# Designing a Minibinder Against the Last Helix of a Transcriptional Regulator

Near the end of the target's last helix sits a tyrosine, broad, aromatic and tipped with a hydroxyl, with greasy leucines and isoleucines on one side and arginines on the other. Much of the binder gathers around it. The target is a helix-turn-helix transcriptional regulator from Enterobacter, a member of a family that controls genes by binding DNA. Every structure and outcome here is computed; nothing was measured at the bench.

The target sequence: MAIIDPSELVVLSKYFPGLTDNKLAIFLLFGYGLTKKEIAADLEINERTVTRALNDMVEQYGISNPDMLRVIAGNKLKLILLSYLIRR

The starting minibinder, 92 residues long: SNEELKKLLEKIVEKLDEVFDALFNGGSEELAEKIDELMEAAREYAEKDPGYSSEKPVELLQEMKEVAESGLSKNEIYIEVGKIILKYVAQQ

This is the structural model for those sequences.
Amino acid sequence: MAIIDPSELVVLSKYFPGLTDNKLAIFLLFGYGLTKKEIAADLEINERTVTRALNDMVEQYGISNPDMLRVIAGNKLKLILLSYLIRR
Amino acid sequence: SNEELKKLLEKIVEKLDEVFDALFNGGSEELAEKIDELMEAAREYAEKDPGYSSEKPVELLQEMKEVAESGLSKNEIYIEVGKIILKYVAQQ
Repeated sequence: MAIIDPSELVVLSKYFPGLTDNKLAIFLLFGYGLTKKEIAADLEINERTVTRALNDMVEQYGISNPDMLRVIAGNKLKLILLSYLIRR
Repeated sequence: SNEELKKLLEKIVEKLDEVFDALFNGGSEELAEKIDELMEAAREYAEKDPGYSSEKPVELLQEMKEVAESGLSKNEIYIEVGKIILKYVAQQ
């Protein structure tokens, strides 16, 4: 069973414009600390596909390495939770 | 007053930062403690803001605390906490 299902991705896509559903899923799972192998297994895709997506995002965002994606993803998760905690 | 509500919101932000610090850098006991503090901050805010309900926030945080206390590895706790957050966000 996938860690993030498609209906959850639709809701979250509004917070991450410019990412396809596959890239968004990979981005979030990588930020959660999963290895590329674990991500590939969860999404039932090839590990090379995961690597390519991470590299694309590194280039797209102009950052120096994939570890920066983990920081960005973690900060986004915190902001998503904050938004939920203070909603009325 | 508006100043009191602002301070209570700032407390929620502060406790949320502490939860994430514990999630990344702390142990399971520290994480559970910080989650409790965040739940309390949300409840205190709800006492002063009639338009806010802490019910769903506290439910979410209680699920996170159960994961923190579950005996899972640090990596597994992080994954499960993220899943809980996304579940509640997707339900709104």

That tyrosine is the target's Tyr84. In the starting model it touches the binder's Lys56, Leu60, Tyr88, Val89 and Gln92. Nearby, binder helix 1 lays Leu9, Val13, Leu16 and Phe20 along the same target helix, while Asp17 forms a salt bridge with the target's Lys78. Leu38, Pro57 and Leu61 cover the target's Leu85. Binder helix 4 crosses to the target's first helix and to the loop around Tyr32.

Each variant below is compared with the parent, the best design so far. An edit is carried forward only if its variant becomes the new parent.

## Gly82Ala + Ile84Thr

Both edits are in binder helix 4. Gly82 lightly grazes the target's Tyr32 and Leu77; Ile84 has no steady target contact. What does a methyl group do at 82, with a polar residue at 84?

Computed binding is essentially unchanged, so the parent stays. Ala82 makes firmer contact with Tyr32 and Leu77, and Thr84 still touches nothing steadily. The contacts don't explain why the fuller packing brings no predicted gain, and the pair cannot be separated here.

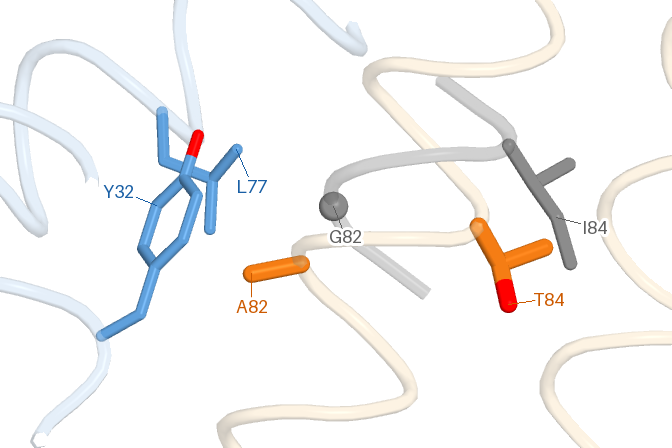
Gly82Ala and Ile84Thr near the target's Tyr32 and Leu77, with old side chains gray, new ones orange and target residues blue. Dashes in these pictures mark polar contacts in a single prediction; some don't hold up in repeat predictions, and the text doesn't count them.

## Tyr52Val

Tyr52, in a binder loop, hydrogen-bonds to the backbone of the target's Leu85 and lies against Ile86. Valine keeps a greasy surface but cannot make that side-chain hydrogen bond.

The modelled interface neither improves nor deteriorates, and the parent is kept. Val52 still covers Ile86, while Tyr45 joins it there and Pro57 reaches Tyr84. These added nonpolar contacts may offset the lost hydrogen bond.

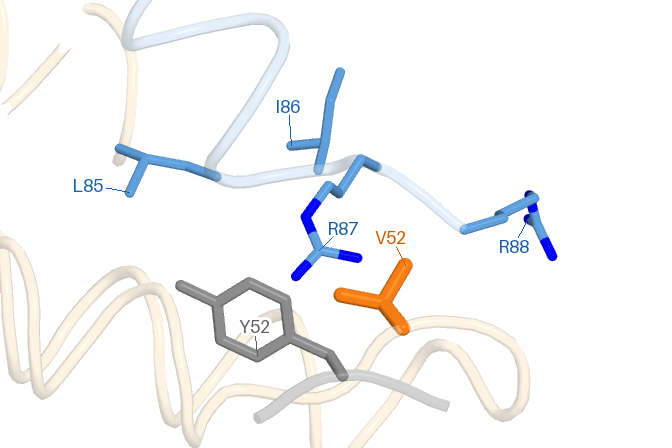
Tyr52Val beside the target's Leu85, Ile86, Arg87 and Arg88.

## Leu38Tyr + Lys56Asp

Leu38, in binder helix 2, covers the target's Leu85. Lys56, in helix 3, lies against Tyr84. One edit adds a ring and a hydroxyl; the other swaps a long positive side chain for a short negative one.

The pair is predicted to destabilize the complex severely, and the parent remains. The model gives no trustworthy placement for either new residue, so new contacts can't be read from it. A bulkier, more polar residue against Leu85 is one plausible cause, but the loss of Lys56 may matter as much.

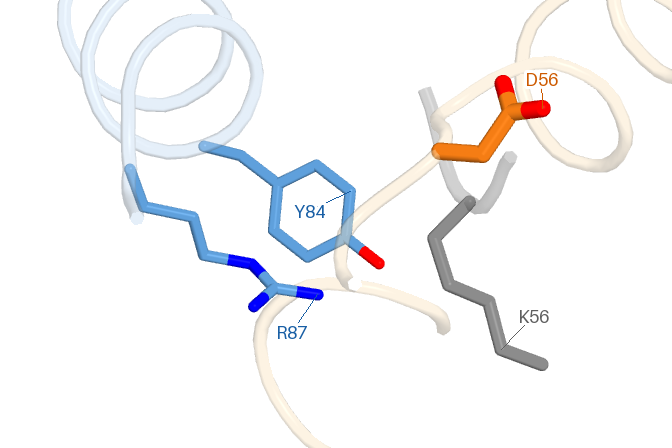
Lys56Asp laid onto the earlier design's pose, near the target's Tyr84 and Arg87.

## Leu86Met + Gln92Glu

Leu86, in binder helix 4, touches Leu12 in the target's first helix. Gln92, at the binder's end, touches Tyr84 and hydrogen-bonds to Arg87. The edits offer a more flexible greasy chain and a negative charge.

By the computed score the variant is level with its parent, which stays. Met86 keeps Leu12, and Glu92 forms a salt bridge with Arg87 while still touching Tyr84. Tyr78 gains Leu77, but Val89 loses Ile80. The new salt bridge replaces a hydrogen bond to the same arginine, which may be why little changes.

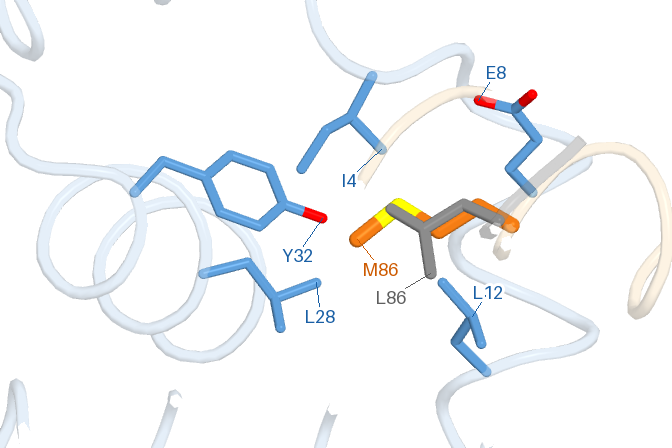
Leu86Met among the target's Ile4, Glu8, Leu12, Leu28 and Tyr32.

## Leu9Glu + Gln92Asn

Leu9, in binder helix 1, rests on the target's Ile86. Gln92 again starts with its Tyr84 contact and Arg87 hydrogen bond. Here a charge replaces leucine, and a shorter amide replaces glutamine.

Predicted affinity holds steady, with no change of parent. Glu9 still touches Ile86, but Asn92 only brushes Tyr84 and no longer bonds to Arg87, as expected of a shorter side chain. Ile12 picks up Leu85 as Leu61 lets it go.

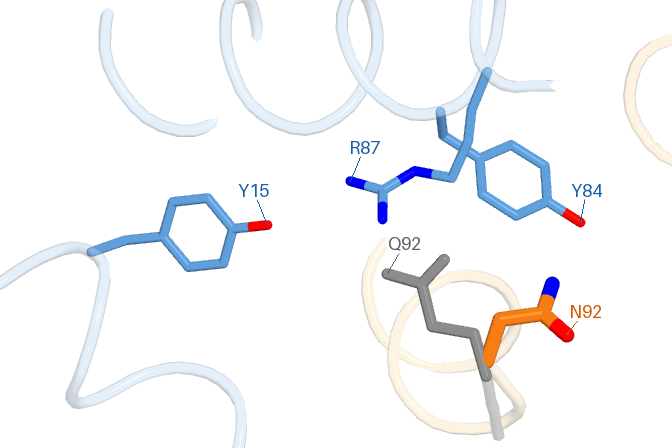
Gln92Asn near the target's Tyr15, Tyr84 and Arg87.

## Leu9Gln

This variant tests position 9 alone. Leu9 covers Ile86 in the parent, and glutamine keeps a long chain but ends it in a polar amide.

The computed result is a tie, and the parent is retained. Gln9 still touches Ile86, and Leu85 again trades Leu61 for Ile12. The carbon portion of the glutamine probably supplies enough nonpolar surface to stand in for leucine.

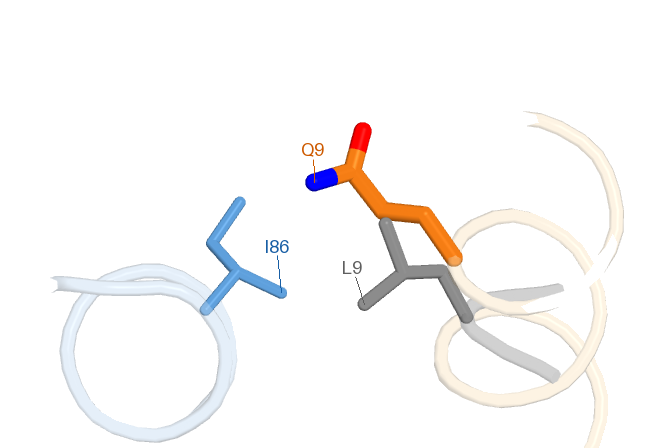
Leu9Gln against the target's Ile86.

## Leu86Phe

Leu86 faces the target's Leu12. Phenylalanine offers a larger, aromatic surface there, with no other edit to cloud the comparison.

Computed binding barely moves, so leucine stays in the parent. Phe86 reaches Tyr32 and Leu77 as well as Leu12, Tyr78 adds Leu77, and Gln92 touches Arg87 more fully. The larger ring explains the wider reach, but the contacts don't explain why it earns no predicted gain.

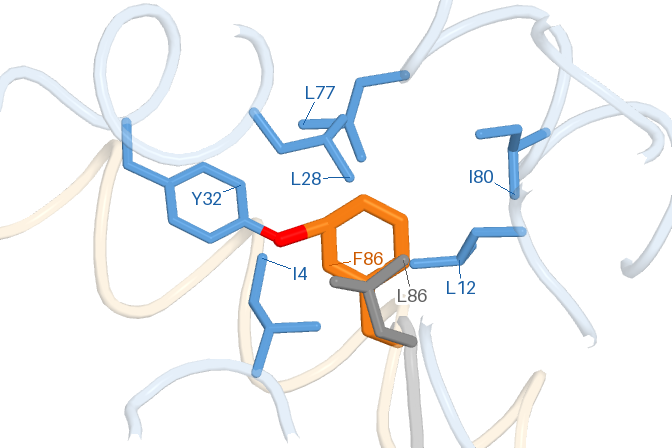
Leu86Phe among the target's Ile4, Leu12, Leu28, Tyr32, Leu77 and Ile80.

## Ile79Val + Ala90Glu

Ile79, in binder helix 4, touches the target's Ile3. Ala90, further along the helix, only grazes Val11. One edit trims a greasy side chain; the other places a negative charge near the target's first helix.

The variant is neither superior nor inferior by the predicted score, and the parent holds. Val79 shifts to Tyr32, Gly33 and Leu34. Glu90 hydrogen-bonds to Ser7 and touches Glu8, but lies close to the like charges of Asp5 and Glu8. Elsewhere, Phe24 meets Arg70, Tyr78 hydrogen-bonds to the backbone of Gly74, and Val89 loses Ile80. Charge repulsion may cancel some of what Glu90 gains.

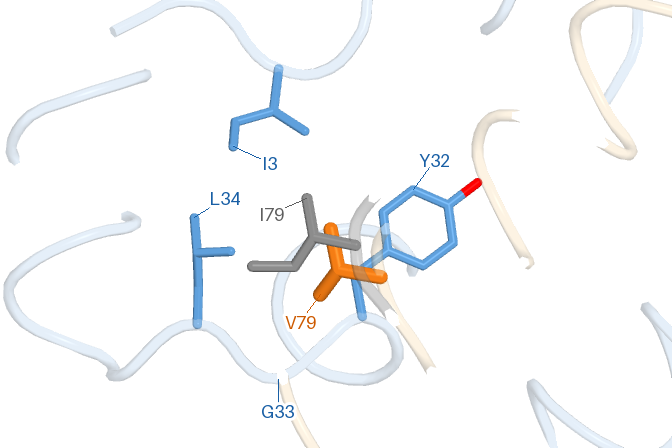
Ile79Val near the target's Ile3, Tyr32, Gly33 and Leu34.

## Lys7Glu + Leu86Phe

Lys7, in binder helix 1, has no steady target contact. Leu86 touches Leu12. This variant joins a charge reversal away from the modelled contacts to the larger ring at 86.

The complex is predicted to be about as stable as before, and neither edit is carried forward. Glu7 also lacks a steady contact. Phe86 again meets Leu12, Tyr32 and Leu77, with Tyr78 gaining Leu77 and Val89 losing Ile80. A residue that touches nothing before or after has little obvious way to alter the interface directly.

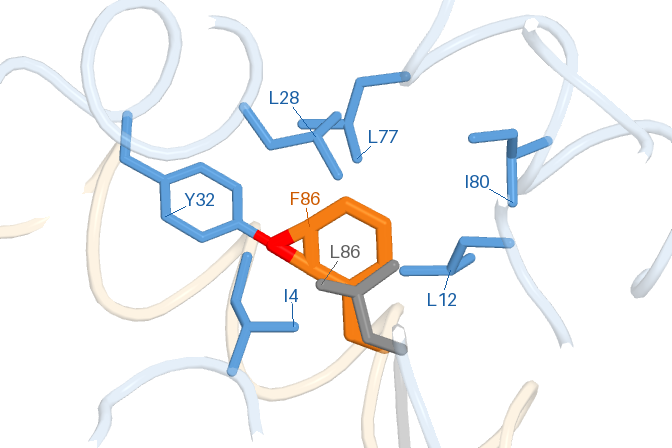
Leu86Phe near the target's Ile4, Leu12, Leu28, Tyr32, Leu77 and Ile80.

## Tyr78Phe + Gly82Ala

Tyr78, in binder helix 4, lies against the target's Gly31 and Tyr32. Gly82 grazes Tyr32 and Leu77. The first edit removes only a hydroxyl; the second adds only a methyl.

No meaningful change in computed binding follows, and the parent keeps both original residues. Phe78 holds Gly31 and Tyr32 and adds Leu77, while Ala82 settles on Leu77. Tyr78 had no hydrogen bond to the target in the parent model, so its hydroxyl may have been dispensable.

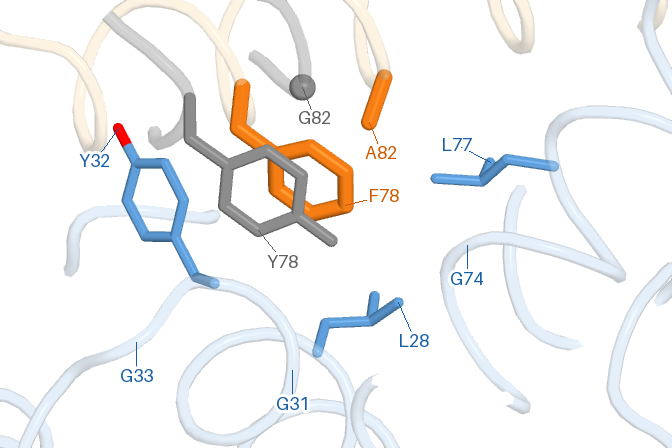
Tyr78Phe and Gly82Ala near the target's Leu28, Gly31, Tyr32, Gly33, Gly74 and Leu77.

## Val81Ile

Val81 is in binder helix 4 but has no steady target contact. Isoleucine extends the same kind of greasy side chain slightly.

The computed interface is indifferent, and valine remains. Ile81 finds no steady contact either, so the added carbon probably has no direct role in binding.

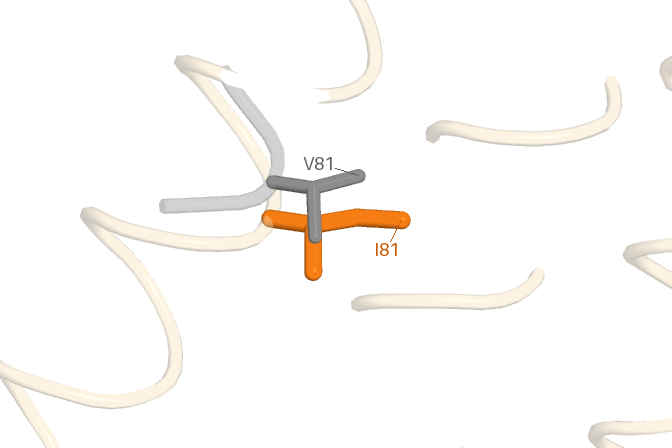
Val81Ile, with no target residue close enough to be drawn.

## Leu38Ile + Leu86Ala

Leu38 covers the target's Leu85, and Leu86 covers Leu12. The edits change the branching of one greasy side chain and cut the other back to a methyl.

Predicted binding stays flat, leaving the parent in place. Ile38 retains Leu85. Ala86 touches Leu12 and Glu8, and Val89 moves from Ile80 to Val11. Isoleucine is close to leucine in size and polarity, which probably helps it fill the same place.

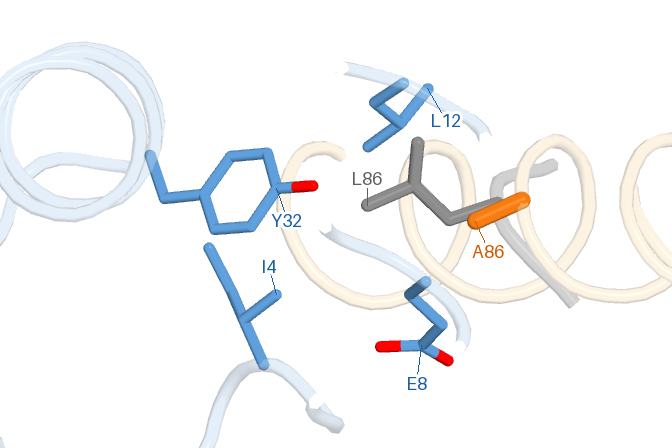
Leu86Ala near the target's Ile4, Glu8, Leu12 and Tyr32.

## Lys83Leu + Gln92Val

Lys83, in binder helix 4, only grazes the target's Ile3. Gln92 touches Tyr84 and hydrogen-bonds to Arg87. Both edits exchange polar side chains for greasy ones.

The variant matches the parent in the computed ranking, and the parent stays. Leu83 has no steady contact. Val92 touches Tyr84 and Arg87 without a hydrogen bond, and Leu61 loses Leu85. Nonpolar contact at 92 may compensate for the missing bond.

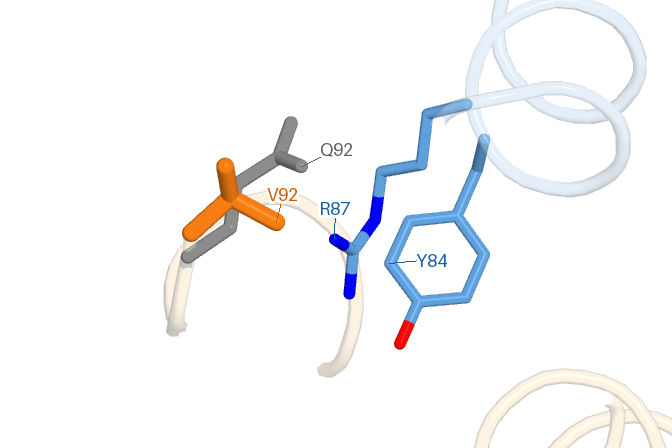
Gln92Val near the target's Tyr84 and Arg87, with the old binder laid onto the new pose.

## Asn75Arg + Leu86Phe

Asn75, at the start of binder helix 4, grazes the target's Tyr32 and Gly33. Leu86 touches Leu12. Arginine brings length and positive charge to 75, alongside the phenylalanine already seen at 86.

The modelled interface improves greatly, and this variant becomes the new parent, carrying both edits forward. Arg75 forms a salt bridge with Glu38. Phe86 covers Leu12 and Leu77, Tyr78 gains Leu77, and Val89 gives up Ile80. Since Leu86Phe alone was neutral, the opposite-charge pairing at 75 is a likely contributor, though Asn75Arg was not tried by itself and the two may work together.

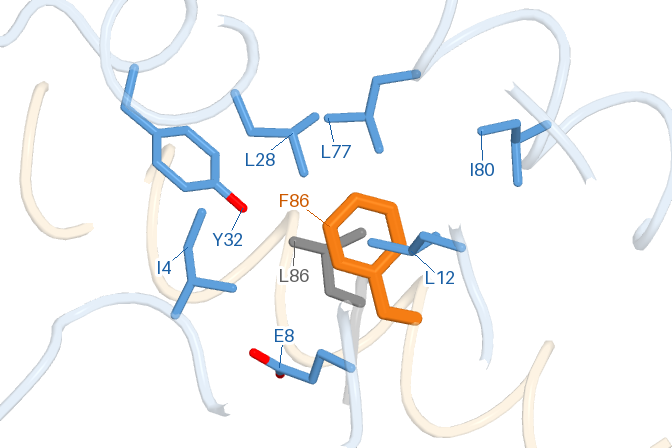
Leu86Phe among the target's Ile4, Glu8, Leu12, Leu28, Tyr32, Leu77 and Ile80.

## Phe86Met

In the new parent, Phe86 covers the target's Leu12 and Leu77. Methionine is also greasy, but flexible and without a ring.

Computed binding goes down plainly, so phenylalanine is kept. Met86 retains Leu12 but loses Leu77. Val89 regains Ile80, while Gln92 drops its hydrogen bond to Arg87. With Arg75 present, the broader aromatic surface seems to suit this pocket better.

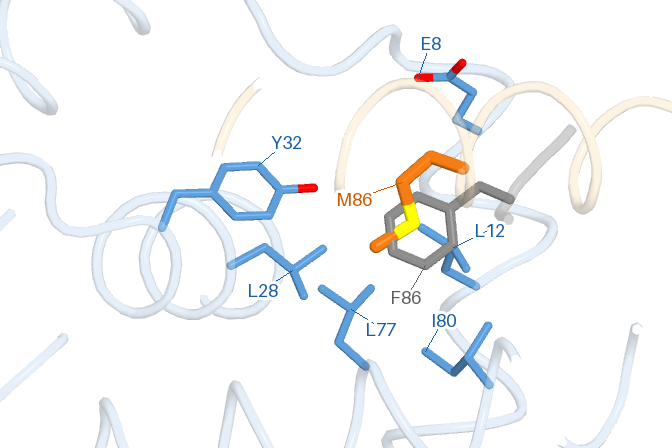
Phe86Met near the target's Glu8, Leu12, Leu28, Tyr32, Leu77 and Ile80.

## Gly51Gln

Gly51, in a binder loop, grazes the target's Arg88. Glutamine supplies a polar side chain long enough to reach it.

The change is computed to be neutral, and glycine stays. Gln51 does hydrogen-bond to Arg88. Both groups could otherwise bond to water, so the net benefit may be small.

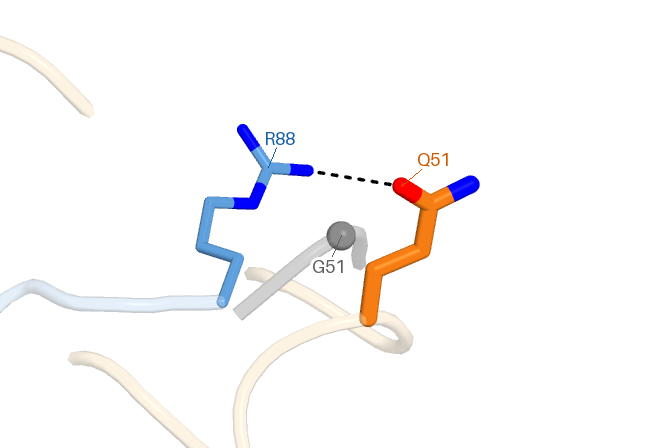
Gly51Gln beside the target's Arg88.

## Leu38Phe

Leu38 covers the target's Leu85 from binder helix 2. Phenylalanine keeps the position greasy but makes it bulkier.

This edit is computed to be highly unfavorable, and the parent is unchanged. Phe38 still touches Leu85, yet Lys56 loses Tyr84 and Met64 loses Leu81. Phe86 gains Tyr32 and Val89 gains Ile80, without rescuing the score. The larger ring probably disturbs the neighboring packing.

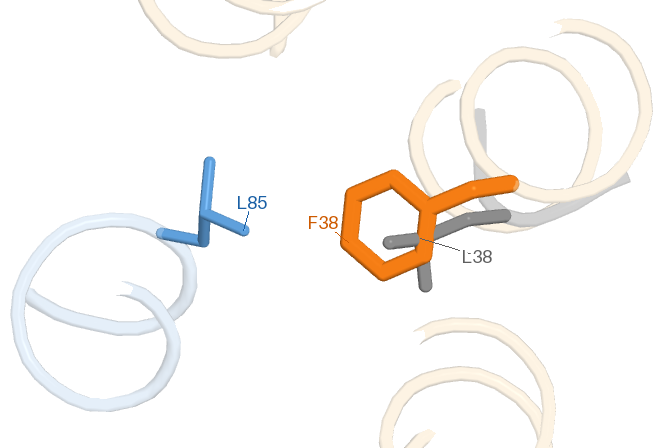
Leu38Phe against the target's Leu85.

## Gly82Ala

Gly82 still only grazes the target's Tyr32 and Leu77. The methyl returns, this time alone and in a parent that carries Arg75 and Phe86.

The edit is predicted to stabilize the complex strongly, and Ala82 joins the new parent. It touches Tyr32 and Leu77 more firmly. Arg75 also hydrogen-bonds to the backbone of Gly33, and Lys83 forms a salt bridge with Glu8. The small nonpolar methyl probably helps, but its earlier neutral pairings suggest that the surroundings matter too.

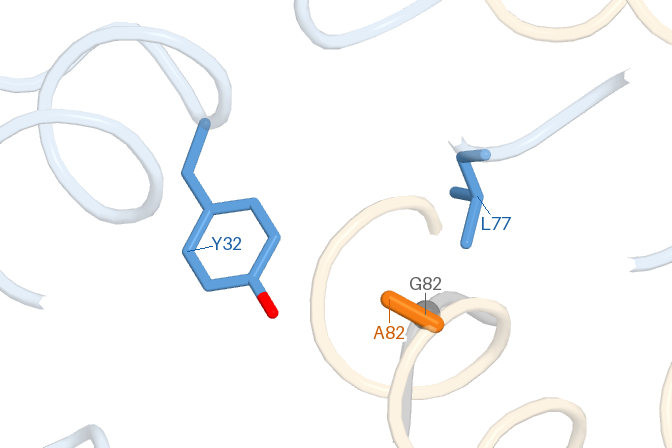
Gly82Ala near the target's Tyr32 and Leu77.

## Asp17Gln + Tyr88Leu

Asp17, in binder helix 1, forms a salt bridge with the target's Lys78. Tyr88, in helix 4, lies against Tyr84. The edits remove a negative charge and an aromatic ring.

The variant is far inferior by the predicted score, and the parent stands. Gln17 keeps a hydrogen bond to Lys78, and Leu88 touches Ile80 and Tyr84. Ile85, Phe86 and Val89 also gain Ile80, but Leu9 loses Ile86, Lys56 loses Tyr84 and Leu60 loses Leu81. Losing the charge pairing is a plausible part of the cost, though neither edit was isolated.

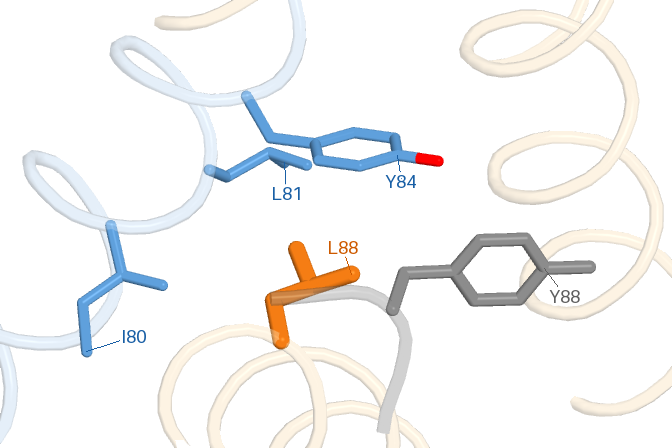
Tyr88Leu near the target's Ile80, Leu81 and Tyr84, with the old binder laid onto the new pose.

## The best design and what this target wants

The overall best carries Asn75Arg, Gly82Ala and Leu86Phe, and is predicted to bind far better than the start: SNEELKKLLEKIVEKLDEVFDALFNGGSEELAEKIDELMEAAREYAEKDPGYSSEKPVELLQEMKEVAESGLSKREIYIEVAKIIFKYVAQQ

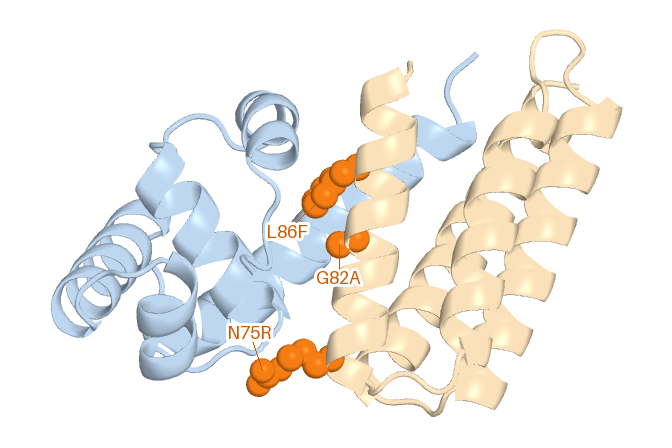
The whole complex, with the target pale blue, the binder pale orange and the side chains that differ from the start shown as orange spheres.

The predictions favor a greasy core along the target's last helix, with charges placed at its edges. Binder Val13, Leu16, Phe20, Leu60, Met64 and Ile85 supply much of that core against Leu77, Leu81 and their neighbors. At 38, a branched aliphatic residue fits Leu85: isoleucine was tolerated alongside another edit, while phenylalanine was strongly unfavorable. Tyrosine also failed there, but only together with Lys56Asp.

Around the target's Tyr32, the predictions favor a small alanine at 82 once Arg75 and Phe86 are in place. Position 86 accepted several nonpolar side chains in the first parent, but phenylalanine beat methionine once Arg75 was present. A long positive side chain at 75 can pair with the target's Glu38, and Lys83 can pair with Glu8. The benefit of Arg75 remains tied to Phe86, since they arrived together.

Keeping Asp17 opposite Lys78 and Tyr88 against Tyr84 is the cautious choice, because replacing both was very costly, even though the blame cannot be divided. Positions 9, 52 and 92 look more forgiving: polar residues at 9 and valine at 52 were neutral, as were the changes at 92, each made with a partner. The broad lesson is to avoid extra bulk at Leu85, match charges at the rim, and judge each new contact by its effect on the whole modelled interface.